Scientist: The target is a VapC family toxin from a type II toxin-antitoxin system in Sphingomonadaceae.

Target sequence: MILADSSIWIDHLRDTDRDMAAMLNAGRILTHPFIIGEIALGSMRNRRTILHMLRRLPEVVQARNAEVDMLIEQIPLFNLGIGYIDAHLLVSARLTPGSSIWTRDRRLLQAAALLGVDRHMDRPH

Starting minibinder: MKYTLIIKYDEEDGRYFILIEDEDGKSTFFYYKGPLPKSIAKKIAESKPNEDGIYEVDISEEEARELRRLAEEELNA

Predicted structure:
Amino acid sequence: MILADSSIWIDHLRDTDRDMAAMLNAGRILTHPFIIGEIALGSMRNRRTILHMLRRLPEVVQARNAEVDMLIEQIPLFNLGIGYIDAHLLVSARLTPGSSIWTRDRRLLQAAALLGVDRHMDRPH
Amino acid sequence: MKYTLIIKYDEEDGRYFILIEDEDGKSTFFYYKGPLPKSIAKKIAESKPNEDGIYEVDISEEEARELRRLAEEELNA
Repeated sequence: MILADSSIWIDHLRDTDRDMAAMLNAGRILTHPFIIGEIALGSMRNRRTILHMLRRLPEVVQARNAEVDMLIEQIPLFNLGIGYIDAHLLVSARLTPGSSIWTRDRRLLQAAALLGVDRHMDRPH
Repeated sequence: MKYTLIIKYDEEDGRYFILIEDEDGKSTFFYYKGPLPKSIAKKIAESKPNEDGIYEVDISEEEARELRRLAEEELNA
């Protein structure tokens, strides 16, 4: 199962990404309330329909603020150039068995590797 | 097994927005230009959309599989 960040979603909604479409069709994509929230702040056609459908997709186990704040200090996650929403995605993916992060942001990808939630790109093994 | 089809036609882009959800809450989201399979089109015609023009109907496993296959075929064209 894959947690795609908001930029992956926004790009796909503007111009269909073949890999994203295949994973969505296979039921491999998880959501997070903060990702849906970031998409909802954007400008898009069919906004109400798209948000209605995104809210019905399966969600990761959502990390609590206290869990995220603890792991920011303990891993650590600070000084990596990631945002607080990024930290929530990372910890939520770690709490969701069999999930990984899909992102084009190199800093978020590096942080995902620290938590062992980076996406495996070499398929099959 | 029962599947829920959630569907709307976007006239501006000329395609359907489609979500198929199984009984376990696993769901898929995709686009499809059409035409819809006849059995699905009949179910939609016999139902009513919500205020946003979204239809929600029950479909069979066979109907869900066919619609996913059609959408995958279109994606690869």

All structures and binding outcomes here are predictions, with no experiments behind them.

What happens when the binder takes R15H, L19P, E56Q and R68M together?

Colleague: The modelled interaction gets weaker, and the mutant cannot be placed reliably on the target. Originally, binder L19 in strand 2 rests against target M53, R56 and L57, binder E56 pairs with target R56, and binder R68 contacts target N25. Binder R15 only grazes target T16. Proline may disrupt the strand, but no swap can be singled out. The starting design remains the template.

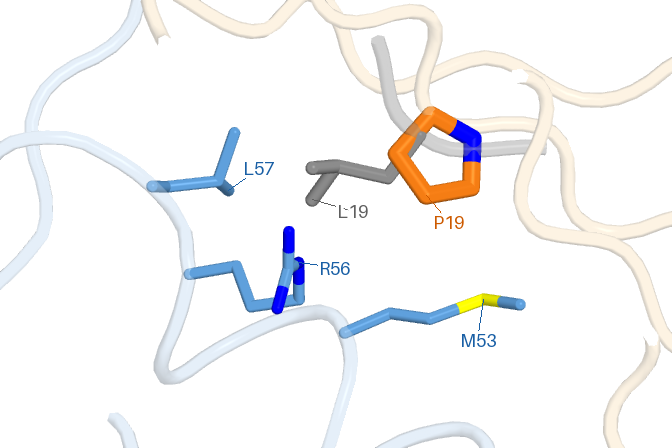
Binder swap L19P, with the old side chain gray, the new one orange, and target M53, R56 and L57 blue. Throughout, dashed lines are the polar contacts of just the one model drawn; the text counts only contacts that most of the models share.

Scientist: What about F29M, in strand 3?

Colleague: The predicted effect is neutral, so the template stays. Phenylalanine touches target L24 and M53, while methionine touches W9, L24 and L57 and forms a hydrogen bond with L24, backbone to backbone. Losses elsewhere may offset that: binder K26 leaves target G27, and binder R68 loses its hydrogen bond to target N25.

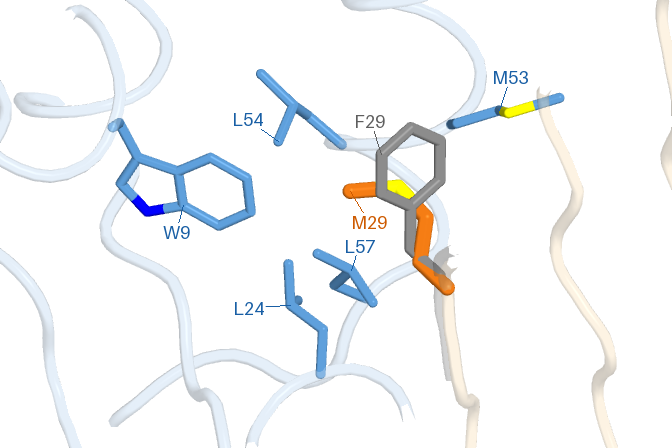
Binder swap F29M among target W9, L24, M53, L54 and L57.

Scientist: And D52Y, in a loop?

Colleague: Its predicted effect is negative. The aspartate forms a salt bridge with target R48, which neutral tyrosine cannot reproduce. That is a plausible cause, though the mutant's position is too uncertain to show new contacts.

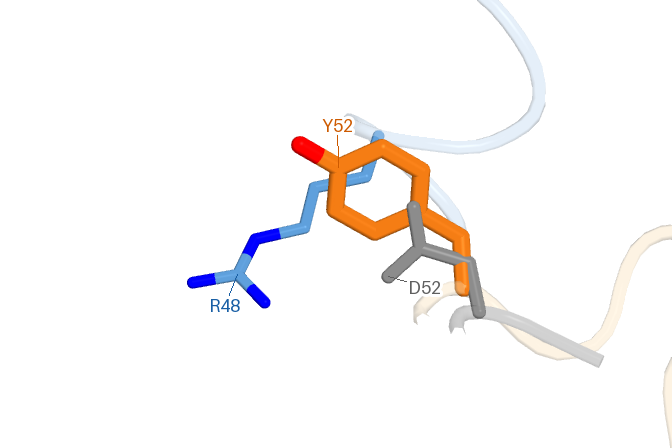
Binder swap D52Y beside target R48.

Scientist: How does S27A fare?

Colleague: The modelled interaction gets stronger, and this mutant becomes the template. Serine, in strand 3, hydrogen-bonds to the backbone of target R56, whereas alanine sits against target L57. A small nonpolar contact seems to suit this spot better than a hydroxyl, which must shed water to make its bond.

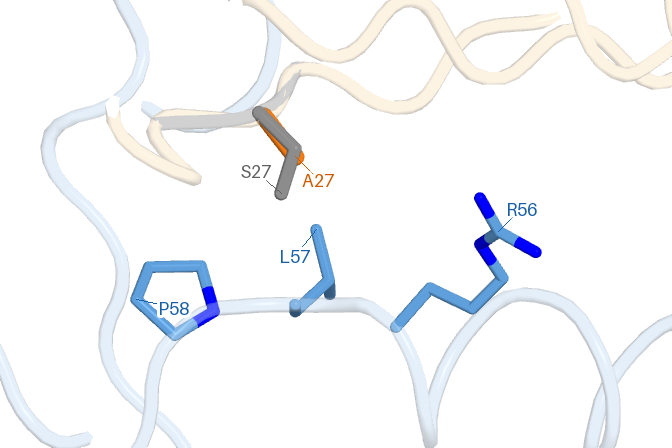
Binder swap S27A near target R56, L57 and P58.

Scientist: Suppose F17K, A27I, F30Y and L75M come together.

Colleague: The predicted effect is strongly negative, with no dependable binding arrangement. In the template, binder F17 lies against target N46, T49 and M53. Binder A27 meets target L57, binder F30 meets target N25, and binder L75 meets target R18 and A21. A charge beside M53 or crowding at L57 could be costly, but these swaps cannot be separated.

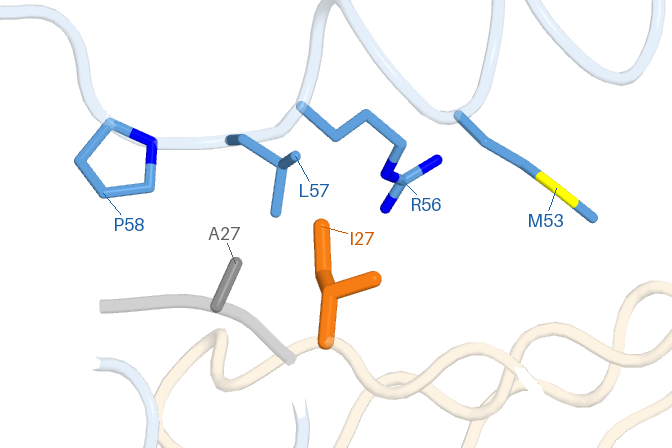
Binder swap A27I with target M53, R56, L57 and P58.

Scientist: What does L75I do?

Colleague: It weakens the modelled interaction. This leucine in helix 2 leans on target A21, and its backbone hydrogen-bonds to target R18. The mutant has no trustworthy placement. Isoleucine is equally large but branches nearer the backbone, so shape may matter here.

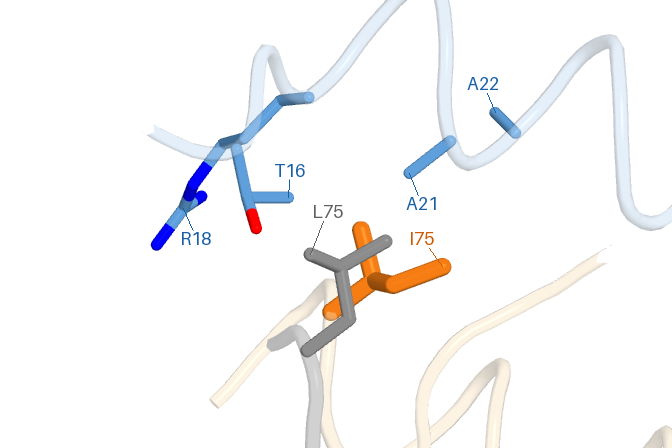
Binder swap L75I near target T16, R18, A21 and A22.

Scientist: And A27D?

Colleague: The predicted effect is negative, and the binder's position becomes uncertain. Alanine offers target L57 a methyl group, while aspartate would bring a charge to that nonpolar surface. This fits a preference for something small and nonpolar.

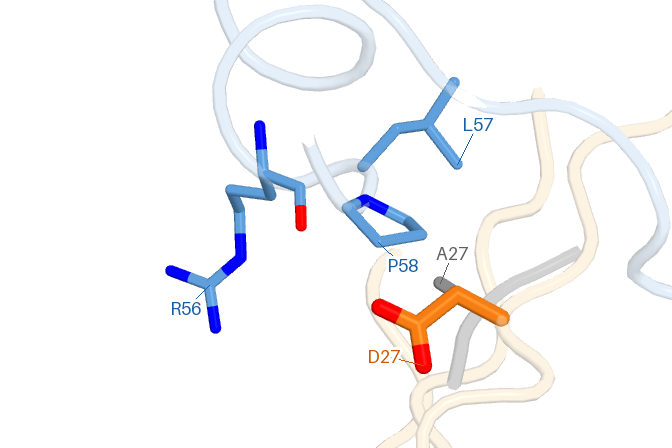
Binder swap A27D beside target R56, L57 and P58.

Scientist: How about L75W?

Colleague: The modelled interaction gets weaker. Tryptophan keeps the contact with target A21 and reaches target N25, but the backbone hydrogen bond to target R18 disappears. The bulky ring may change how the helix end sits.

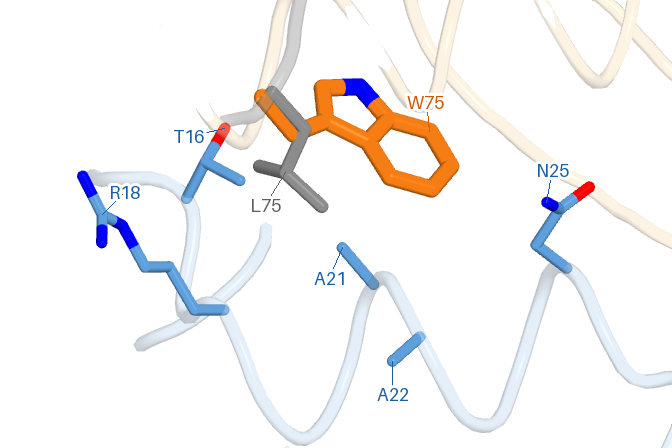
Binder swap L75W with target R18, A21, A22 and N25.

Scientist: What comes of L75D?

Colleague: That also has a negative predicted effect. Aspartate could in principle pair with target R18, yet it only brushes that residue, and leucine's backbone hydrogen bond and contact with target A21 are gone. A nearby opposite charge does not guarantee a salt bridge.

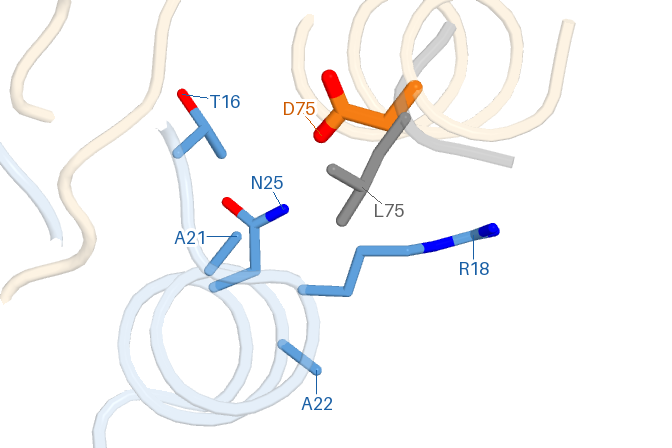
Binder swap L75D with target R18, A21, A22 and N25.

Scientist: What does the loop swap I54T do?

Colleague: The modelled interaction is essentially unchanged, so the template still carries only S27A. Isoleucine touches target T49 and H52, and the smaller threonine keeps only T49. Binder K8 shifts its hydrogen bond from target T49 to N46, binder F29 gains target L13, and binder D52 loses its salt bridge to target R48. These changes may cancel.

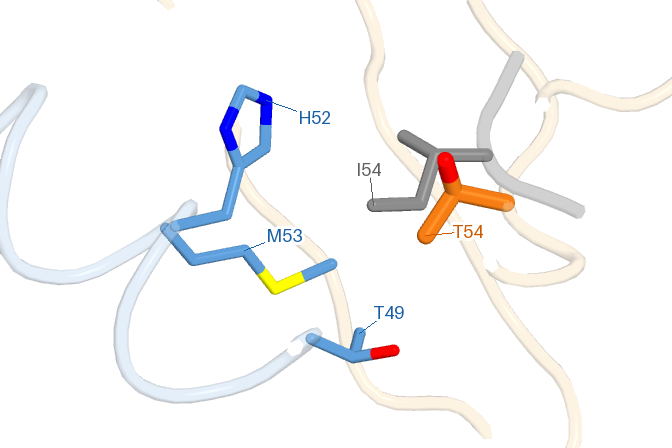
Binder swap I54T near target T49, H52 and M53.

Scientist: And I6Y, D52Q, E56Y and E72Q combined?

Colleague: Together they weaken the modelled interaction. Binder I6, in strand 1, touches target M53 and R56; tyrosine adds a hydrogen bond to R56 but leaves M53. Binder Q52 touches target R48 without the old salt bridge, and binder Y56 makes no lasting contact where glutamate pairs with target R56. Binder Q72 gains a hydrogen bond to target N25, and binder F29 reaches target L57. The lost charge pairs may outweigh those gains.

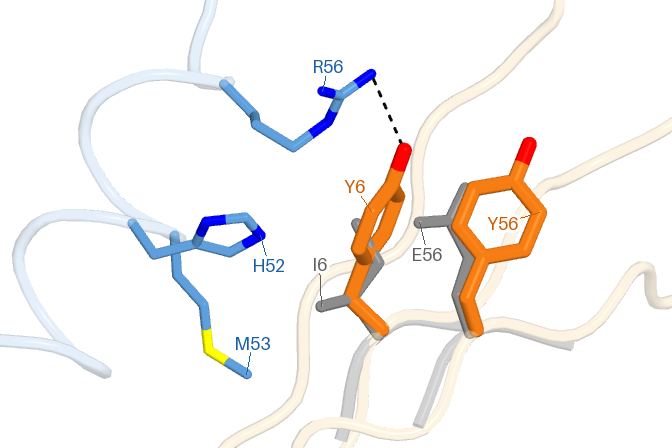
Binder swaps I6Y and E56Y with target H52, M53 and R56.

Scientist: What happens with L19A?

Colleague: The predicted effect is negative. Leucine spans target M53, R56 and L57, while alanine reaches only M53. Trimming the side chain probably leaves this patch poorly filled.

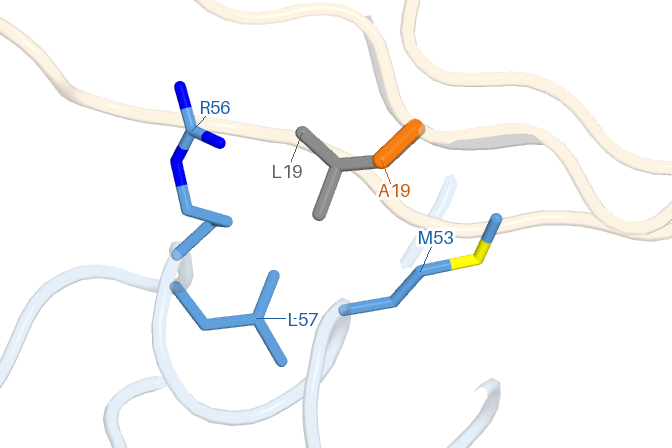
Binder swap L19A facing target M53, R56 and L57.

Scientist: How does a mutant with T4S, T28N, I54H and E56W fare?

Colleague: Its modelled interaction is weaker, and no reliable complex emerges. In the template, binder T4 has no stable partner, binder T28 touches target N25, binder I54 touches target T49 and H52, and binder E56 pairs with target R56. Tryptophan cannot keep that salt bridge, but the cause remains unresolved.

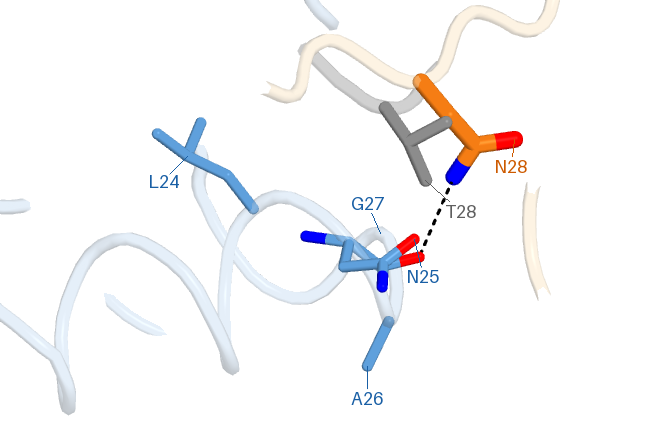
Binder swap T28N near target L24, N25, A26 and G27.

Scientist: What about I54E?

Colleague: The modelled interaction gets much stronger, and I54E joins S27A in the template. Where isoleucine only rests against target T49 and H52, glutamate hydrogen-bonds to both and still lies against T49. Binder I6 gains target H52, binder F29 gains target L13, and binder K8 moves its hydrogen bond from target T49 to N46, although binder E56 loses its salt bridge to target R56. The same K8 and F29 changes accompany threonine without a net benefit, so glutamate's reach to both polar partners is the likelier explanation.

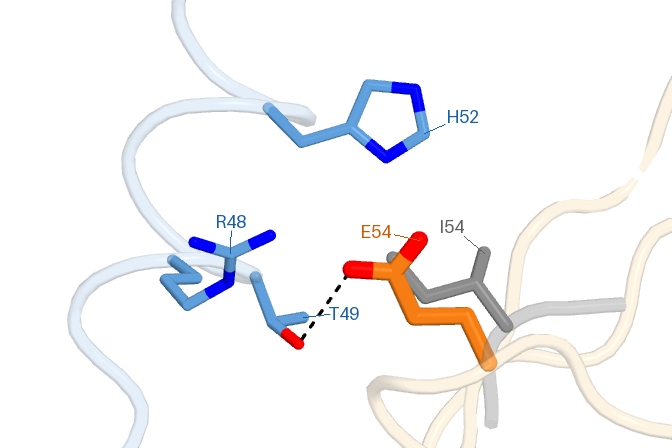
Binder swap I54E beside target R48, T49 and H52.

Scientist: And E12W, F17S, L19Y and Y31S together?

Colleague: The predicted effect is large and negative, leaving no credible placement. The template has binder E12 paired with target R45, binder F17 and L19 covering target M53, and binder Y31 against target H12. Removing a charge pair while reshaping so much nonpolar surface may spoil the fit, though each swap's share is unknown.

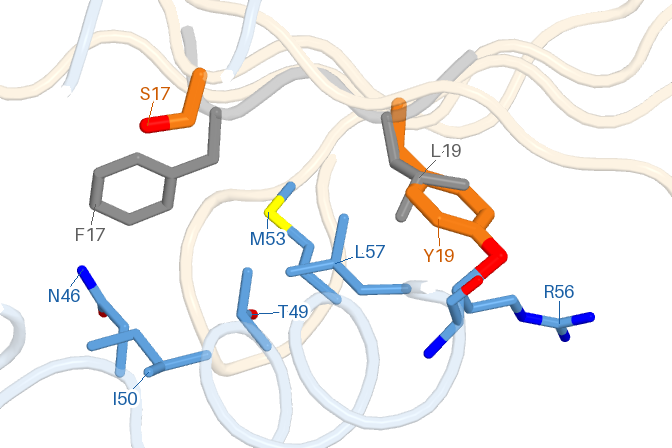
Binder swaps L19Y and F17S with target N46, T49, I50, M53, R56 and L57.

Scientist: What do T4E, F17L, T28S and F29M do as a set?

Colleague: Their predicted effect is positive, and all four enter the template. In strand 1, binder E4 forms a salt bridge with target R56, where threonine has no lasting contact. Binder L17 keeps target M53 but drops N46, and binder S28 keeps target N25 but drops L24. Binder M29 retains target M53 and L57, trading the ring's contacts with L13 and L24 for a backbone hydrogen bond to L24. Binder F30 also gains target N25, while binder R15 loses a hydrogen bond to target T16. The new salt bridge may help, but it is never isolated, and F29M alone is neutral in the starting design.

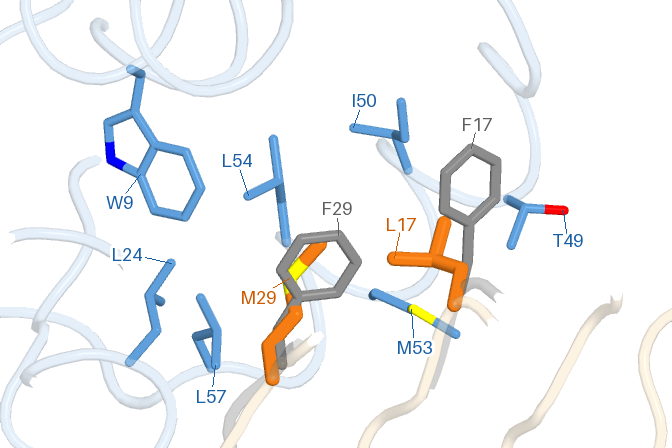
Binder swaps F29M and F17L among target W9, L24, T49, M53 and L57.

Scientist: How about L19V?

Colleague: The modelled interaction weakens. Leucine touches target M53 and R56 in this template, and valine keeps only M53. Binder I6 also loses target M53, although binder L17 gains target N46. As with alanine, the shorter side chain seems to lack the necessary reach.

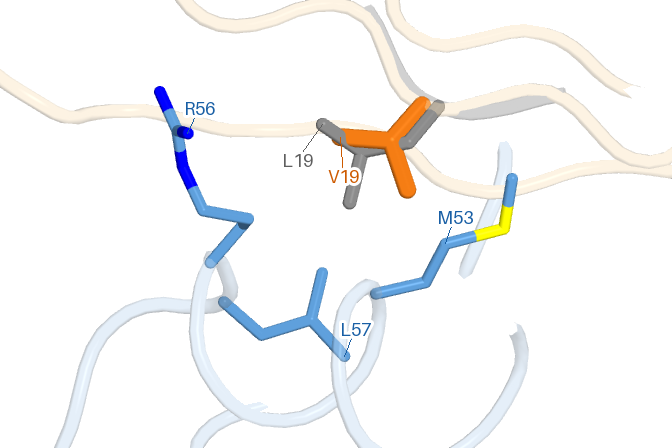
Binder swap L19V facing target M53, R56 and L57.

Scientist: And G14K, in strand 2?

Colleague: The predicted effect is about neutral, so the template keeps glycine. Neither residue holds a contact with the target, which probably explains the indifference. Binder L17 picks up target N46 without a clear benefit.

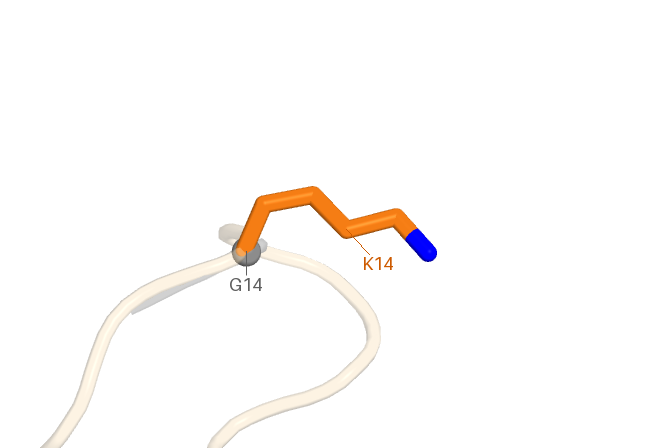
Binder swap G14K, with no target residue close enough to be drawn.

Scientist: Which design comes out best overall?

Colleague: The one carrying T4E, F17L, S27A, T28S, F29M and I54E. Its modelled interaction is much stronger than the starting design's, and its interface is predicted with confidence.

Final sequence: MKYELIIKYDEEDGRYLILIEDEDGKASMFYYKGPLPKSIAKKIAESKPNEDGEYEVDISEEEARELRRLAEEELNA

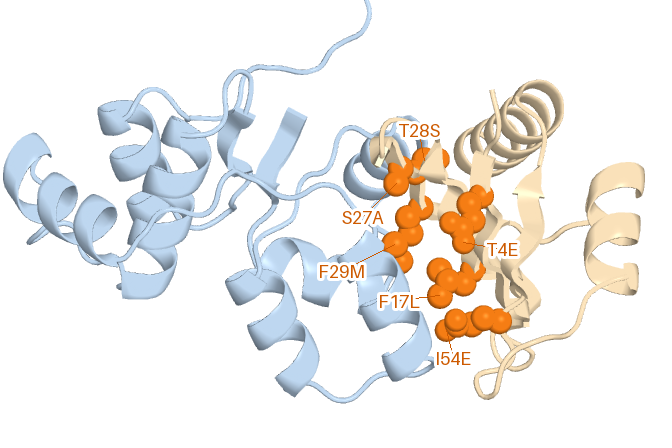
The whole final complex, with the target pale blue, the binder pale orange, and side chains that differ from the start as orange spheres.

Scientist: So what does this target want from a binder?

Colleague: The predictions favor well-fitted nonpolar side chains over target M53 and L57, supplied by binder I6, L17, L19, A27 and M29. Position 19 does best with leucine's reach, and position 27 with a small alanine. Position 29 accepts phenylalanine or methionine, the latter with a backbone hydrogen bond to target L24. Against target R18, A21 and A22, binder L75 is preferred over isoleucine, tryptophan or aspartate.

Around that patch, they favor acidic partners. The clearest single gain is binder E54, hydrogen-bonded to target T49 and H52. Binder E4 and E21 pair with target R56, binder D52 with target R48, and binder D10, E12 and D13 with target R45, though most of these pairs are not tested individually.

The predictions argue against shortening binder L19, putting aspartate at 27 or 75, or replacing D52 with tyrosine. Proline or tyrosine at 19 and lysine or serine at 17 are also suspect, but that evidence comes only from combined swaps.